The binder covered a largely helical surface of a bacterial peptidyl-prolyl cis-trans isomerase, where hydrophobic patches lay among charged side chains beside a short exposed strand.

Target sequence: MRKFLISCCFAANILYAQTLGGVAMVVENQPITLYDIEQTMKELKTNDKQKAIAFLVDDKVQQSEAKKLGIYVSTFELNEKLAQIAKSNKTDINGLQAKIEKDGLSFEVFKNKVRKDLEREKLYRSIMQNTKVNVDDETLKYFYESNIDKFSTFSNIDLIVYNSANPELLQKLAQNPMYKNPQIKSKAISLNASNIDPRLLALLNNTKIGEFTPVLNGENAYIVYFVKEKYGKNPIDFNLIKDQVANVYTINQKEQALKNYLDKIRANAHIEELR

Starting design, a 94-residue minibinder: MRLVDRRESGDVVEFVFEDDDDEDFTAYVRIRKYKEDGERRFELFVSFSDGFPDFSFEFDSFESLLLNLSLFKPHLSSRVSREFFDVLLDFFYR

In silico complex, binder last:
């Protein structure tokens, strides 16, 4: 029956309400509203709506999977996490609530976000713990050979050493290599790996050509090294580092299994775009 | 080196290692996890008792942590044990 102008006004009001706070998508029978997208854009500090939508879709898919697996966060676990967050902010839960509400945010919304984060962490840990990794010598040797650069050292290195009493100047230099300040001293040096303290050797080996080390707090000044060039690529003998190869391989495999699992549940998820 | 102390407090874990042959030589390792722009970040801080410069750096993967720690092997531990790896793995994904 369409004879009432009031019905047309109700239909128009309903359309405005749906547009302003309406459901944009349904993922695993869970709504994503236009409001959810806006809030997520603010939390991610992005103007890219598609990035916020992708984040929300993954969130809903993973919540659905956690529920299917019987994963939940108890009130006790939530309160423990809230207490940890409060302690990190040098306060208690009541003080945390007051800070959040002073900023115009809902504490119930904040707690729900914390709960969802804990559920996701439990899901990820469950997947990682259930992933078995084969670490026999043949498998490890193949991984070592396929990733030999990660398990190699240099013979000689060309560096620029930068010194300053003020570490912030060195951080600025590391962010912009063209930065100049008279309070930064520099010197080009070349070193043989056998003459370098093993800890510095490790830092330099892990620093790419054209990059800076972290700022080092030296005895009389702060120091940063710029790696100009490395010479020689000498694999560390497999038998000396087999345990390290096994650890790197194991986490590589567990993280790949997590990624594959999450990709699979996303691909199988029921998604309806309503716009 | 051997693990002689471990402390956990919320999003921080700390380790102290001693050299098996030189108990005056210690290494302190602190790992702190936090969120930045919705992404998990980790900070590693390392300090040695023999005057080697303190440093810290940030990382976003356990593989990167392990690679960096393995490069300090002569001073952190000739005995990186399955227990130490399991503790770090649990902390990283907890």
């Amino acid at each position: 029956m369409r004879k009432f102008l009031i019905s047309c006004c109700f239909a128009a009001n309903i359309l405005y309400a749906q547009t302003l706070g309406g459901v944009a998508m349904v993922v695993e029978n869970q709504p994503i509203t236009l409001y959810d997208i806006e809030q997520t854009m603010k939390e991610l500090k992005t103007n890219d709506k598609q990035k916020a939508i992708a984040f929300l879709v993954d969130d809903k898919v993973q919540q659905s999977e956690a529920k299917k697996l019987g994963i939940y966060v108890s009130t006790f676990e939530l309160n423990e996490k809230l207490a940890q967050i409060a302690k990190s902010n040098k306060t208690d839960i009541n003080g945390l609530q007051a800070k959040i509400e002073k900023d115009g945010l809902s504490f119930e919304v904040f707690k729900n976000k914390v709960r969802k984060d804990l559920e996701r962490e439990k899901l990820y840990r469950s997947i990682m713990q259930n992933t078995k990794v084969n670490v026999d010598d043949e498998t490890l040797k193949y991984f070592y050979e396929s990733n030999i650069d990660k398990f190699s050292t240099f013979s000689n290195i060309d560096l620029i050493v930068y010194n300053s009493a003020n570490p912030e100047l060195l951080q600025k230099l590391a962010q912009n290599p063209m930065y100049k300040n008279p309070q930064i001293k520099s010197k080009a040096i070349s070193l043989n790996a056998s003459n370098i303290d093993p800890r510095l050797l490790a830092l330099l080996n892990n620093t790419k050509i054209g990059e800076f080390t972290p700022v080092l707090n030296g005895e009389n000044a702060y120091i940063v090294y710029f790696v100009k060039e490395k010479y020689g690529k000498n694999p560390i003998d497999f038998n000396l580092i087999k345990d390290q190869v096994a650890n790197v391989y194991t986490i590589n495999q567990k993280e790949q299994a997590l990624k594959n699992y999450l990709d699979k549940i996303r691909a199988n998820a029921h998604i309806e775009e309503l716009r | 080196m051997r693990l002689v102390d471990r402390r956990e407090s919320g999003d921080v874990v700390e380790f102290v290692f001693e050299d098996d042959d030189d108990e005056d030589f210690t290494a302190y390792v602190r790992i702190r996890k936090y969120k930045e722009d919705g992404e998990r970040r980790f900070e590693l801080f390392v300090s040695f008792s023999d005057g080697f410069p303190d440093f810290s750096f940030e990382f976003d993967s356990f593989e990167s942590l392990l690679l960096n720690l393995s490069l300090f092997k002569p001073h952190l531990s000739s005995r990186v044990s399955r227990e130490f790896f399991d503790v770090l793995l649990d902390f990283f994904y907890r």

All structures and outcomes described here came from computation, and none was checked by experiment. Each variant was made from the running best and compared with it.

The first variant combined p.Phe25Gly and p.Phe52Leu in the binder's loops. Phe25 had grazed target Arg199, while Phe52 had rested on target Asp197, Arg199 and Leu200. The variant was predicted to bind worse and was dropped. Gly25 made no lasting contact and Leu52 kept only Arg199, suggesting that the smaller residues covered too little of this patch.

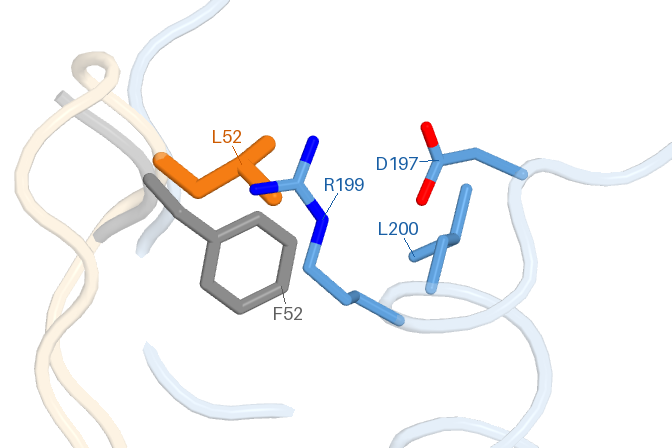
The p.Phe52Leu swap beside target Asp197, Arg199 and Leu200, with the old side chain gray, the new one orange and target residues blue. Dashes in these pictures mark polar contacts in a single prediction; the discussion ignores those that don't recur across predictions.

Next came p.Phe52Asp with p.Tyr93Met. Tyr93, in the binder's second helix, had lain against target Met128, Ile251 and Glu255, hydrogen bonding to the glutamate. Modelled binding fell. Asp52 formed a salt bridge with target Arg199, and Met93 touched target Arg125, Met128, Gln129 and Lys254. These contacts apparently did not repay the loss of two aromatic rings and a hydrogen bond.

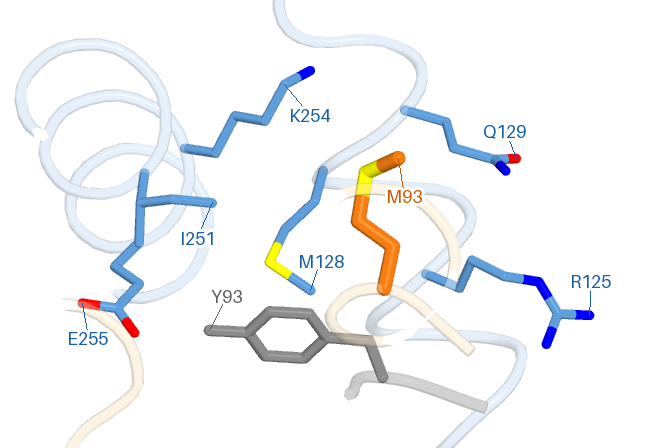
The p.Tyr93Met swap among target Arg125, Met128, Gln129, Ile251, Lys254 and Glu255.

The swaps p.Phe48Lys and p.Leu67Ser replaced a strand residue lying against target Arg199 and a first-helix residue touching target Lys150 and Val248. Predicted affinity fell sharply. No reliable binding arrangement emerged, so new contacts could not be assigned. Stripping hydrophobic surface from two separate patches was a plausible cause.

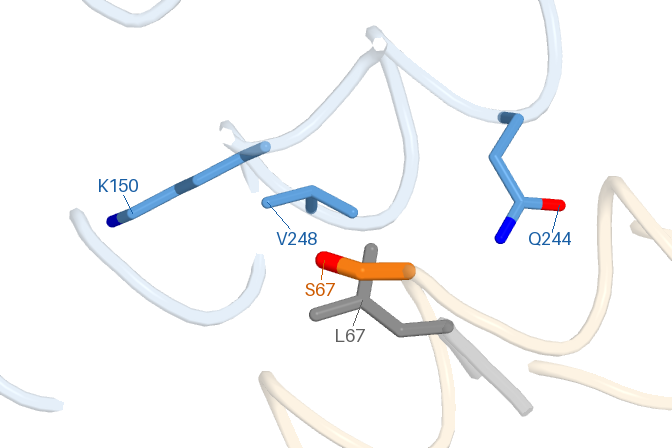
The p.Leu67Ser swap near target Lys150, Gln244 and Val248.

Another variant joined p.Phe48Tyr, p.Phe52Leu and p.Arg79Asp. Both phenylalanines had leaned on target Arg199, whereas binder Arg79 had no regular partner on the target. The computed hold was looser. Tyr48 lost its contact, Leu52 retained only Arg199, and Asp79 stayed unengaged. Thinner packing around the arginine probably mattered, though no single swap could be blamed.

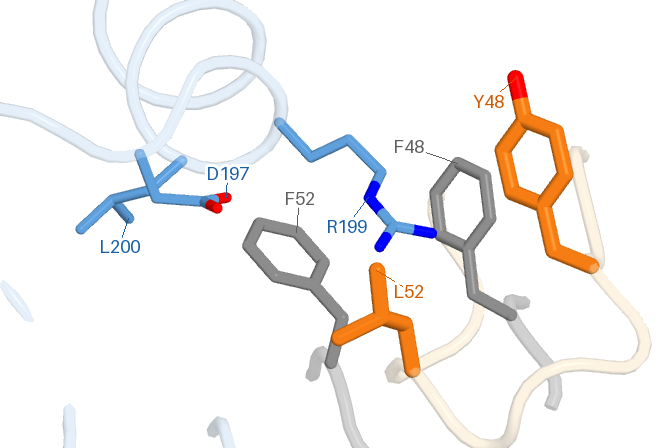
The p.Phe52Leu and p.Phe48Tyr swaps beside target Asp197, Arg199 and Leu200.

The single swap p.Leu67Met altered the binder leucine that met target Lys150 and Val248. Predicted binding was stronger, and this variant became the running best. Met67 kept Lys150 but lost Val248. A flexible methionine may have settled more comfortably along the lysine's hydrocarbon stem, but the contacts did not explain the gain.

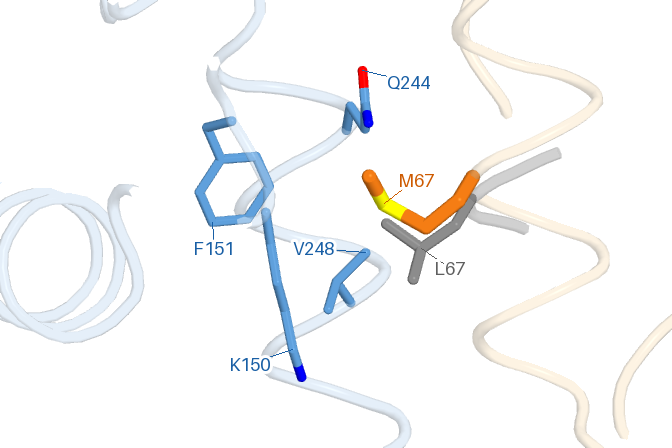
The p.Leu67Met swap near target Lys150, Phe151, Gln244 and Val248.

In p.Pro74Tyr, the old residue was a binder loop proline that only brushed target Pro198. The model showed neither gain nor loss, and the swap was set aside. Tyr74 merely skimmed target Ile236, so its ring seemed to find little to bury against.

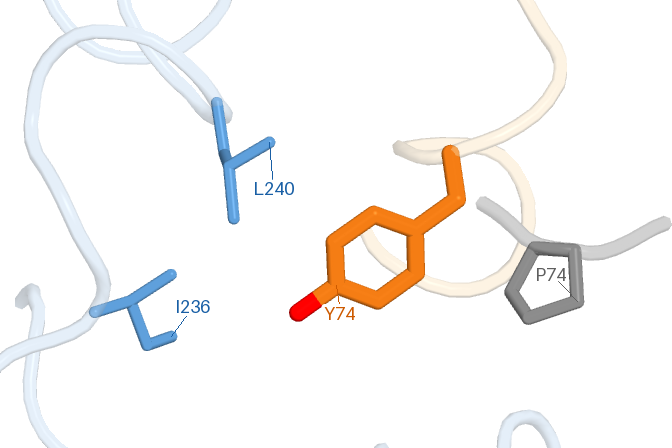
The p.Pro74Tyr swap near target Ile236 and Leu240, with the old binder laid onto the new pose.

The swaps p.Phe52Tyr and p.Glu63Arg were tried together. Phe52 had covered target Asp197, Arg199 and Leu200; Glu63, in the first helix, had formed a salt bridge with target Lys150 and touched Val248. Binding dropped in the model. Tyr52 kept Asp197 and Arg199 but traded packing on Leu200 for a hydrogen bond to its backbone. Arg63 turned to target Asn252 and Glu255, gaining a hydrogen bond and a salt bridge. The new polar links were presumably worth less than the contacts they displaced.

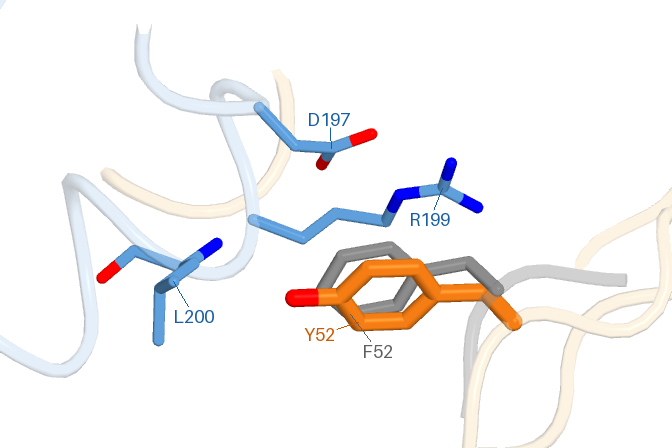
The p.Phe52Tyr swap beside target Asp197, Arg199 and Leu200.

With p.Leu66Lys, a charge replaced a first-helix leucine that rested on target Val248. The variant was expected to lose affinity. Lys66 lay against target Ile251, hydrogen bonded to Asn252 and formed a salt bridge with Glu255. The likely cost was that of shedding water from a charged group in a site suited to hydrocarbon.

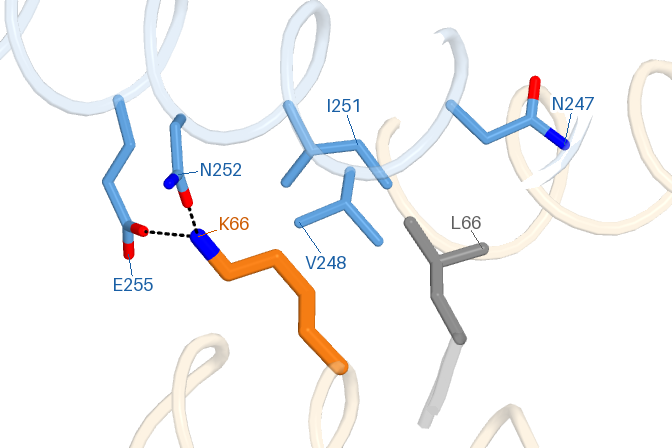
The p.Leu66Lys swap among target Asn247, Val248, Ile251, Asn252 and Glu255.

The following variant paired p.Asn68Phe with p.Val80Gln. In the running best, Asn68 of the first helix only grazed target Asn206, and Val80 of the second had no lasting target contact. The predicted hold tightened, and both swaps were carried forward. Phe68 spread over target Ala202, Leu203 and Asn206, and binder Phe57 also reached the latter two. Since Gln80 stayed off the target, covering this hydrophobic patch was the likelier cause, although the swaps were not separated.

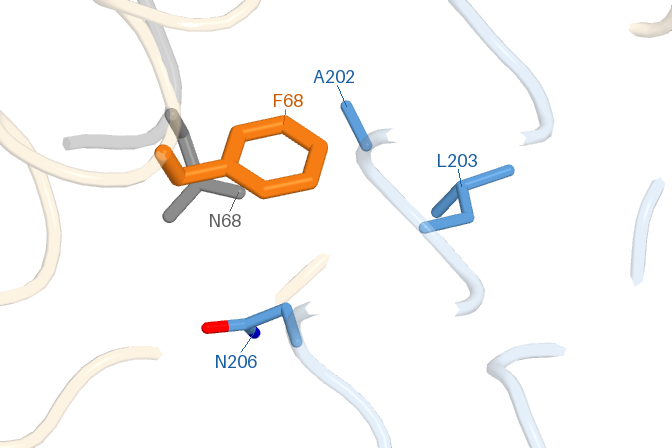
The p.Asn68Phe swap against target Ala202, Leu203 and Asn206.

The combination of p.Phe25Glu, p.Phe52Leu and p.Phe85Leu removed three rings. Phe25 had brushed target Arg199, Phe52 had covered the patch around it, and Phe85, in the second helix, had met target Asn247, Thr250 and Ile251. Computed binding was much weaker. Leu85 kept its partners, but Glu25 had none and Leu52 hardly reached Arg199. The backbone hydrogen bond from binder Asp54 to target Asn217 also vanished, suggesting that the loosening had spread to the adjoining strand.

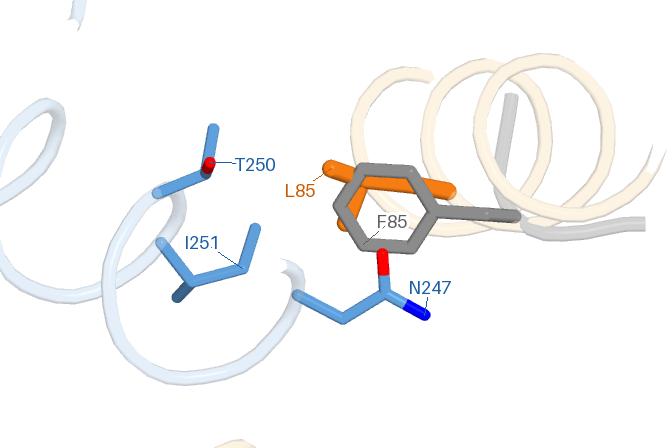
The p.Phe85Leu swap against target Asn247, Thr250 and Ile251.

On its own, p.Phe48Arg replaced the strand phenylalanine lying against target Arg199. This variant was predicted to bind far worse and was discarded. Arg48 put a positive charge beside the target's own, and binder Phe52 lost target Asp197. Lost ring packing, probably compounded by repulsion, offered an explanation.

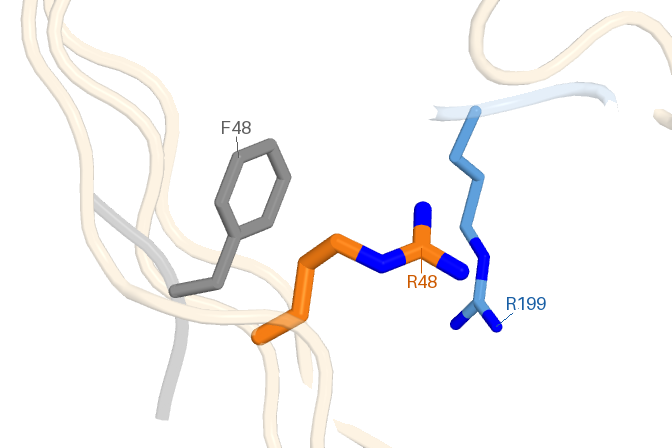
The p.Phe48Arg swap beside target Arg199.

The pair p.Gly10Tyr and p.Phe48Asp changed a loop glycine that skimmed target Gln84, along with the same ring beside target Arg199. Modelled binding dropped steeply. Tyr10 settled on Gln84 and Asp48 formed a salt bridge with Arg199, while binder Asp11 lost its bridge to target Lys81. Tyr10 may have contributed, but poor predictions with either charge at position 48 suggested that the ring itself mattered.

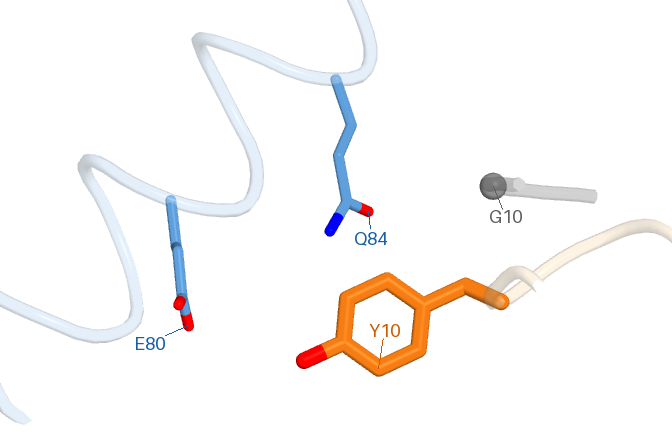
The p.Gly10Tyr swap near target Glu80 and Gln84.

Then p.Phe52Trp, p.Met67Leu and p.Leu89Phe were introduced together. Phe52 had rested on target Asp197, Arg199 and Leu200, Met67 by now met target Lys150, Phe151 and Val248, and Leu89 in the second helix scarcely reached target Ile251. Predicted affinity rose, making this the running best. Trp52 kept the old partners and added target Leu203 and Leu216, while Phe89 lay against target Met128, Ile251 and Lys254. The restored Leu67 touched the same residues as methionine. Broader hydrophobic coverage by the two rings was the probable reason, though their shares were unknown.

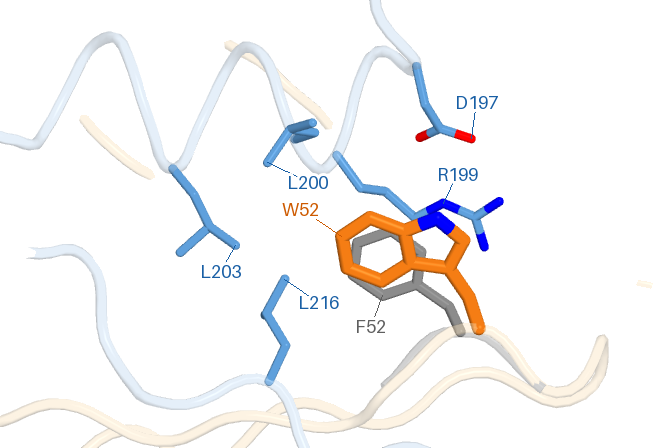
The p.Phe52Trp swap among target Asp197, Arg199, Leu200, Leu203 and Leu216.

A further variant carried p.Asp11Tyr, p.Arg40Tyr and p.Leu67Tyr. Asp11, in a loop, had brushed target Lys81 and Ser88; Arg40, on a strand, had formed a salt bridge with target Glu121; and Leu67 had met target Lys150, Phe151 and Val248. The modelled hold loosened. Tyr11 and Tyr67 found no new partners, Tyr40 only grazed Glu121, and binder Trp52 slipped off target Leu203 and Leu216. The extra rings apparently added little while a salt bridge was lost.

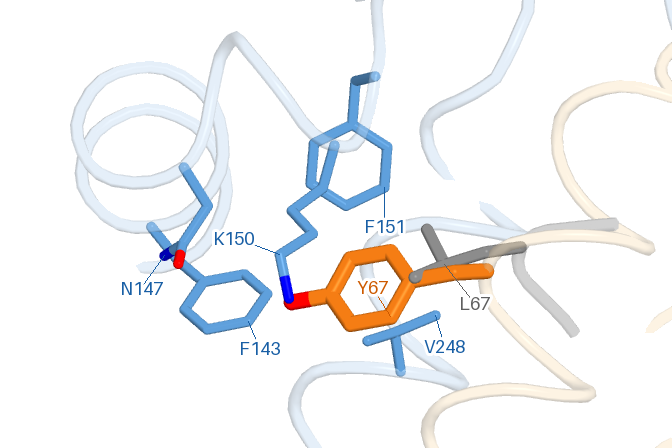
The p.Leu67Tyr swap near target Phe143, Asn147, Lys150, Phe151 and Val248.

The swaps p.Arg40Phe and p.Phe48Arg replaced the binder's partner for target Glu121 and its strand ring beside target Arg199. Predicted binding was far weaker. The binder shifted, Phe40 found no steady partner, and Arg48 again faced a like charge. Binder Asp50 and Trp52 both lost Arg199, consistent with Phe48 helping to hold that cluster together.

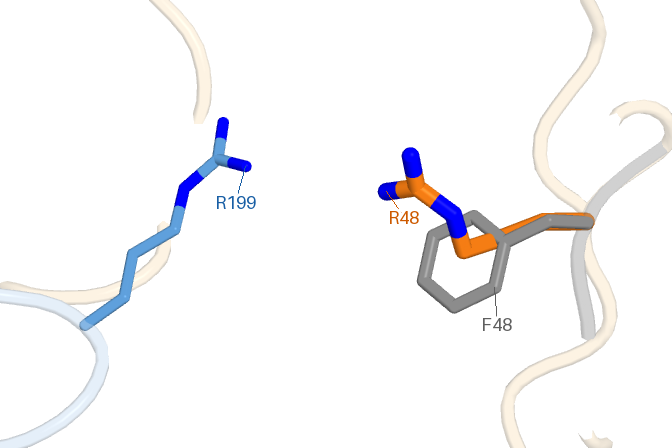
The p.Phe48Arg swap beside target Arg199, with the old binder laid onto the new pose.

The swaps p.Glu23Pro, p.Ala27Ile and p.Lys73Ile changed two loop residues and a strand residue, none in lasting contact with the target. The variant was predicted to match the running best and was not adopted. The new residues also stayed clear of the target, which probably explained the unchanged result.

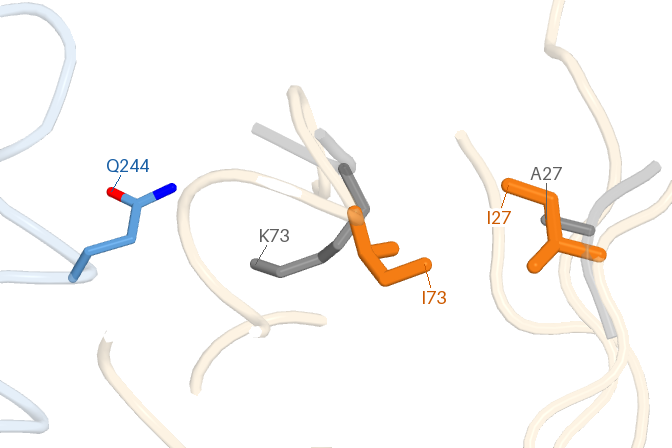
The p.Lys73Ile and p.Ala27Ile swaps, with target Gln244 drawn.

The best design overall was therefore the variant that introduced Trp52 and Phe89. It differed from the start by p.Phe52Trp, p.Asn68Phe, p.Val80Gln and p.Leu89Phe, with position 67 back to leucine. It was predicted to bind far better than the start, through a confidently modelled interface.

Final sequence: MRLVDRRESGDVVEFVFEDDDDEDFTAYVRIRKYKEDGERRFELFVSFSDGWPDFSFEFDSFESLLLFLSLFKPHLSSRQSREFFDVLFDFFYR

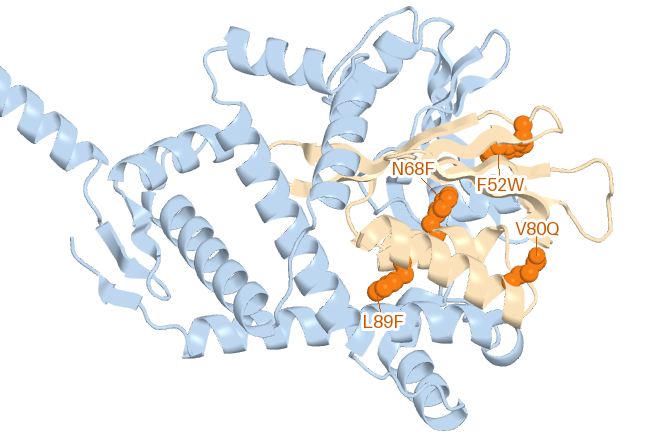
The whole final complex, with the target pale blue, the binder pale orange and side chains that differ from the start as orange spheres.

The predictions favored a binder that covered this target's hydrophobic patches with well-fitted nonpolar side chains. Around target Arg199, that meant phenylalanine at binder position 48 and tryptophan at 52, reaching across to target Leu203 and Leu216, with binder Asp50 supplying the countercharge. Binder Phe68 covered target Ala202 and Leu203, and the backbone of binder Asp54 paired with target Asn217. On the target's other helical patch, the preferred design placed Leu66 and Leu67 against Val248, and Phe85, Phe89 and Tyr93 around Ile251. Methionine also suited position 67. Salt bridges accompanied this packing, notably from binder Arg40 to target Glu121 and binder Glu63 to target Lys150.

The predictions disfavored charge at binder positions 48 and 66, even where a salt bridge formed, and variants with leucine, aspartate or tyrosine at 52, although those always carried other swaps. Added bulk was favored where it reached hydrophobic target surface, and brought no predicted benefit where it only skimmed the edge.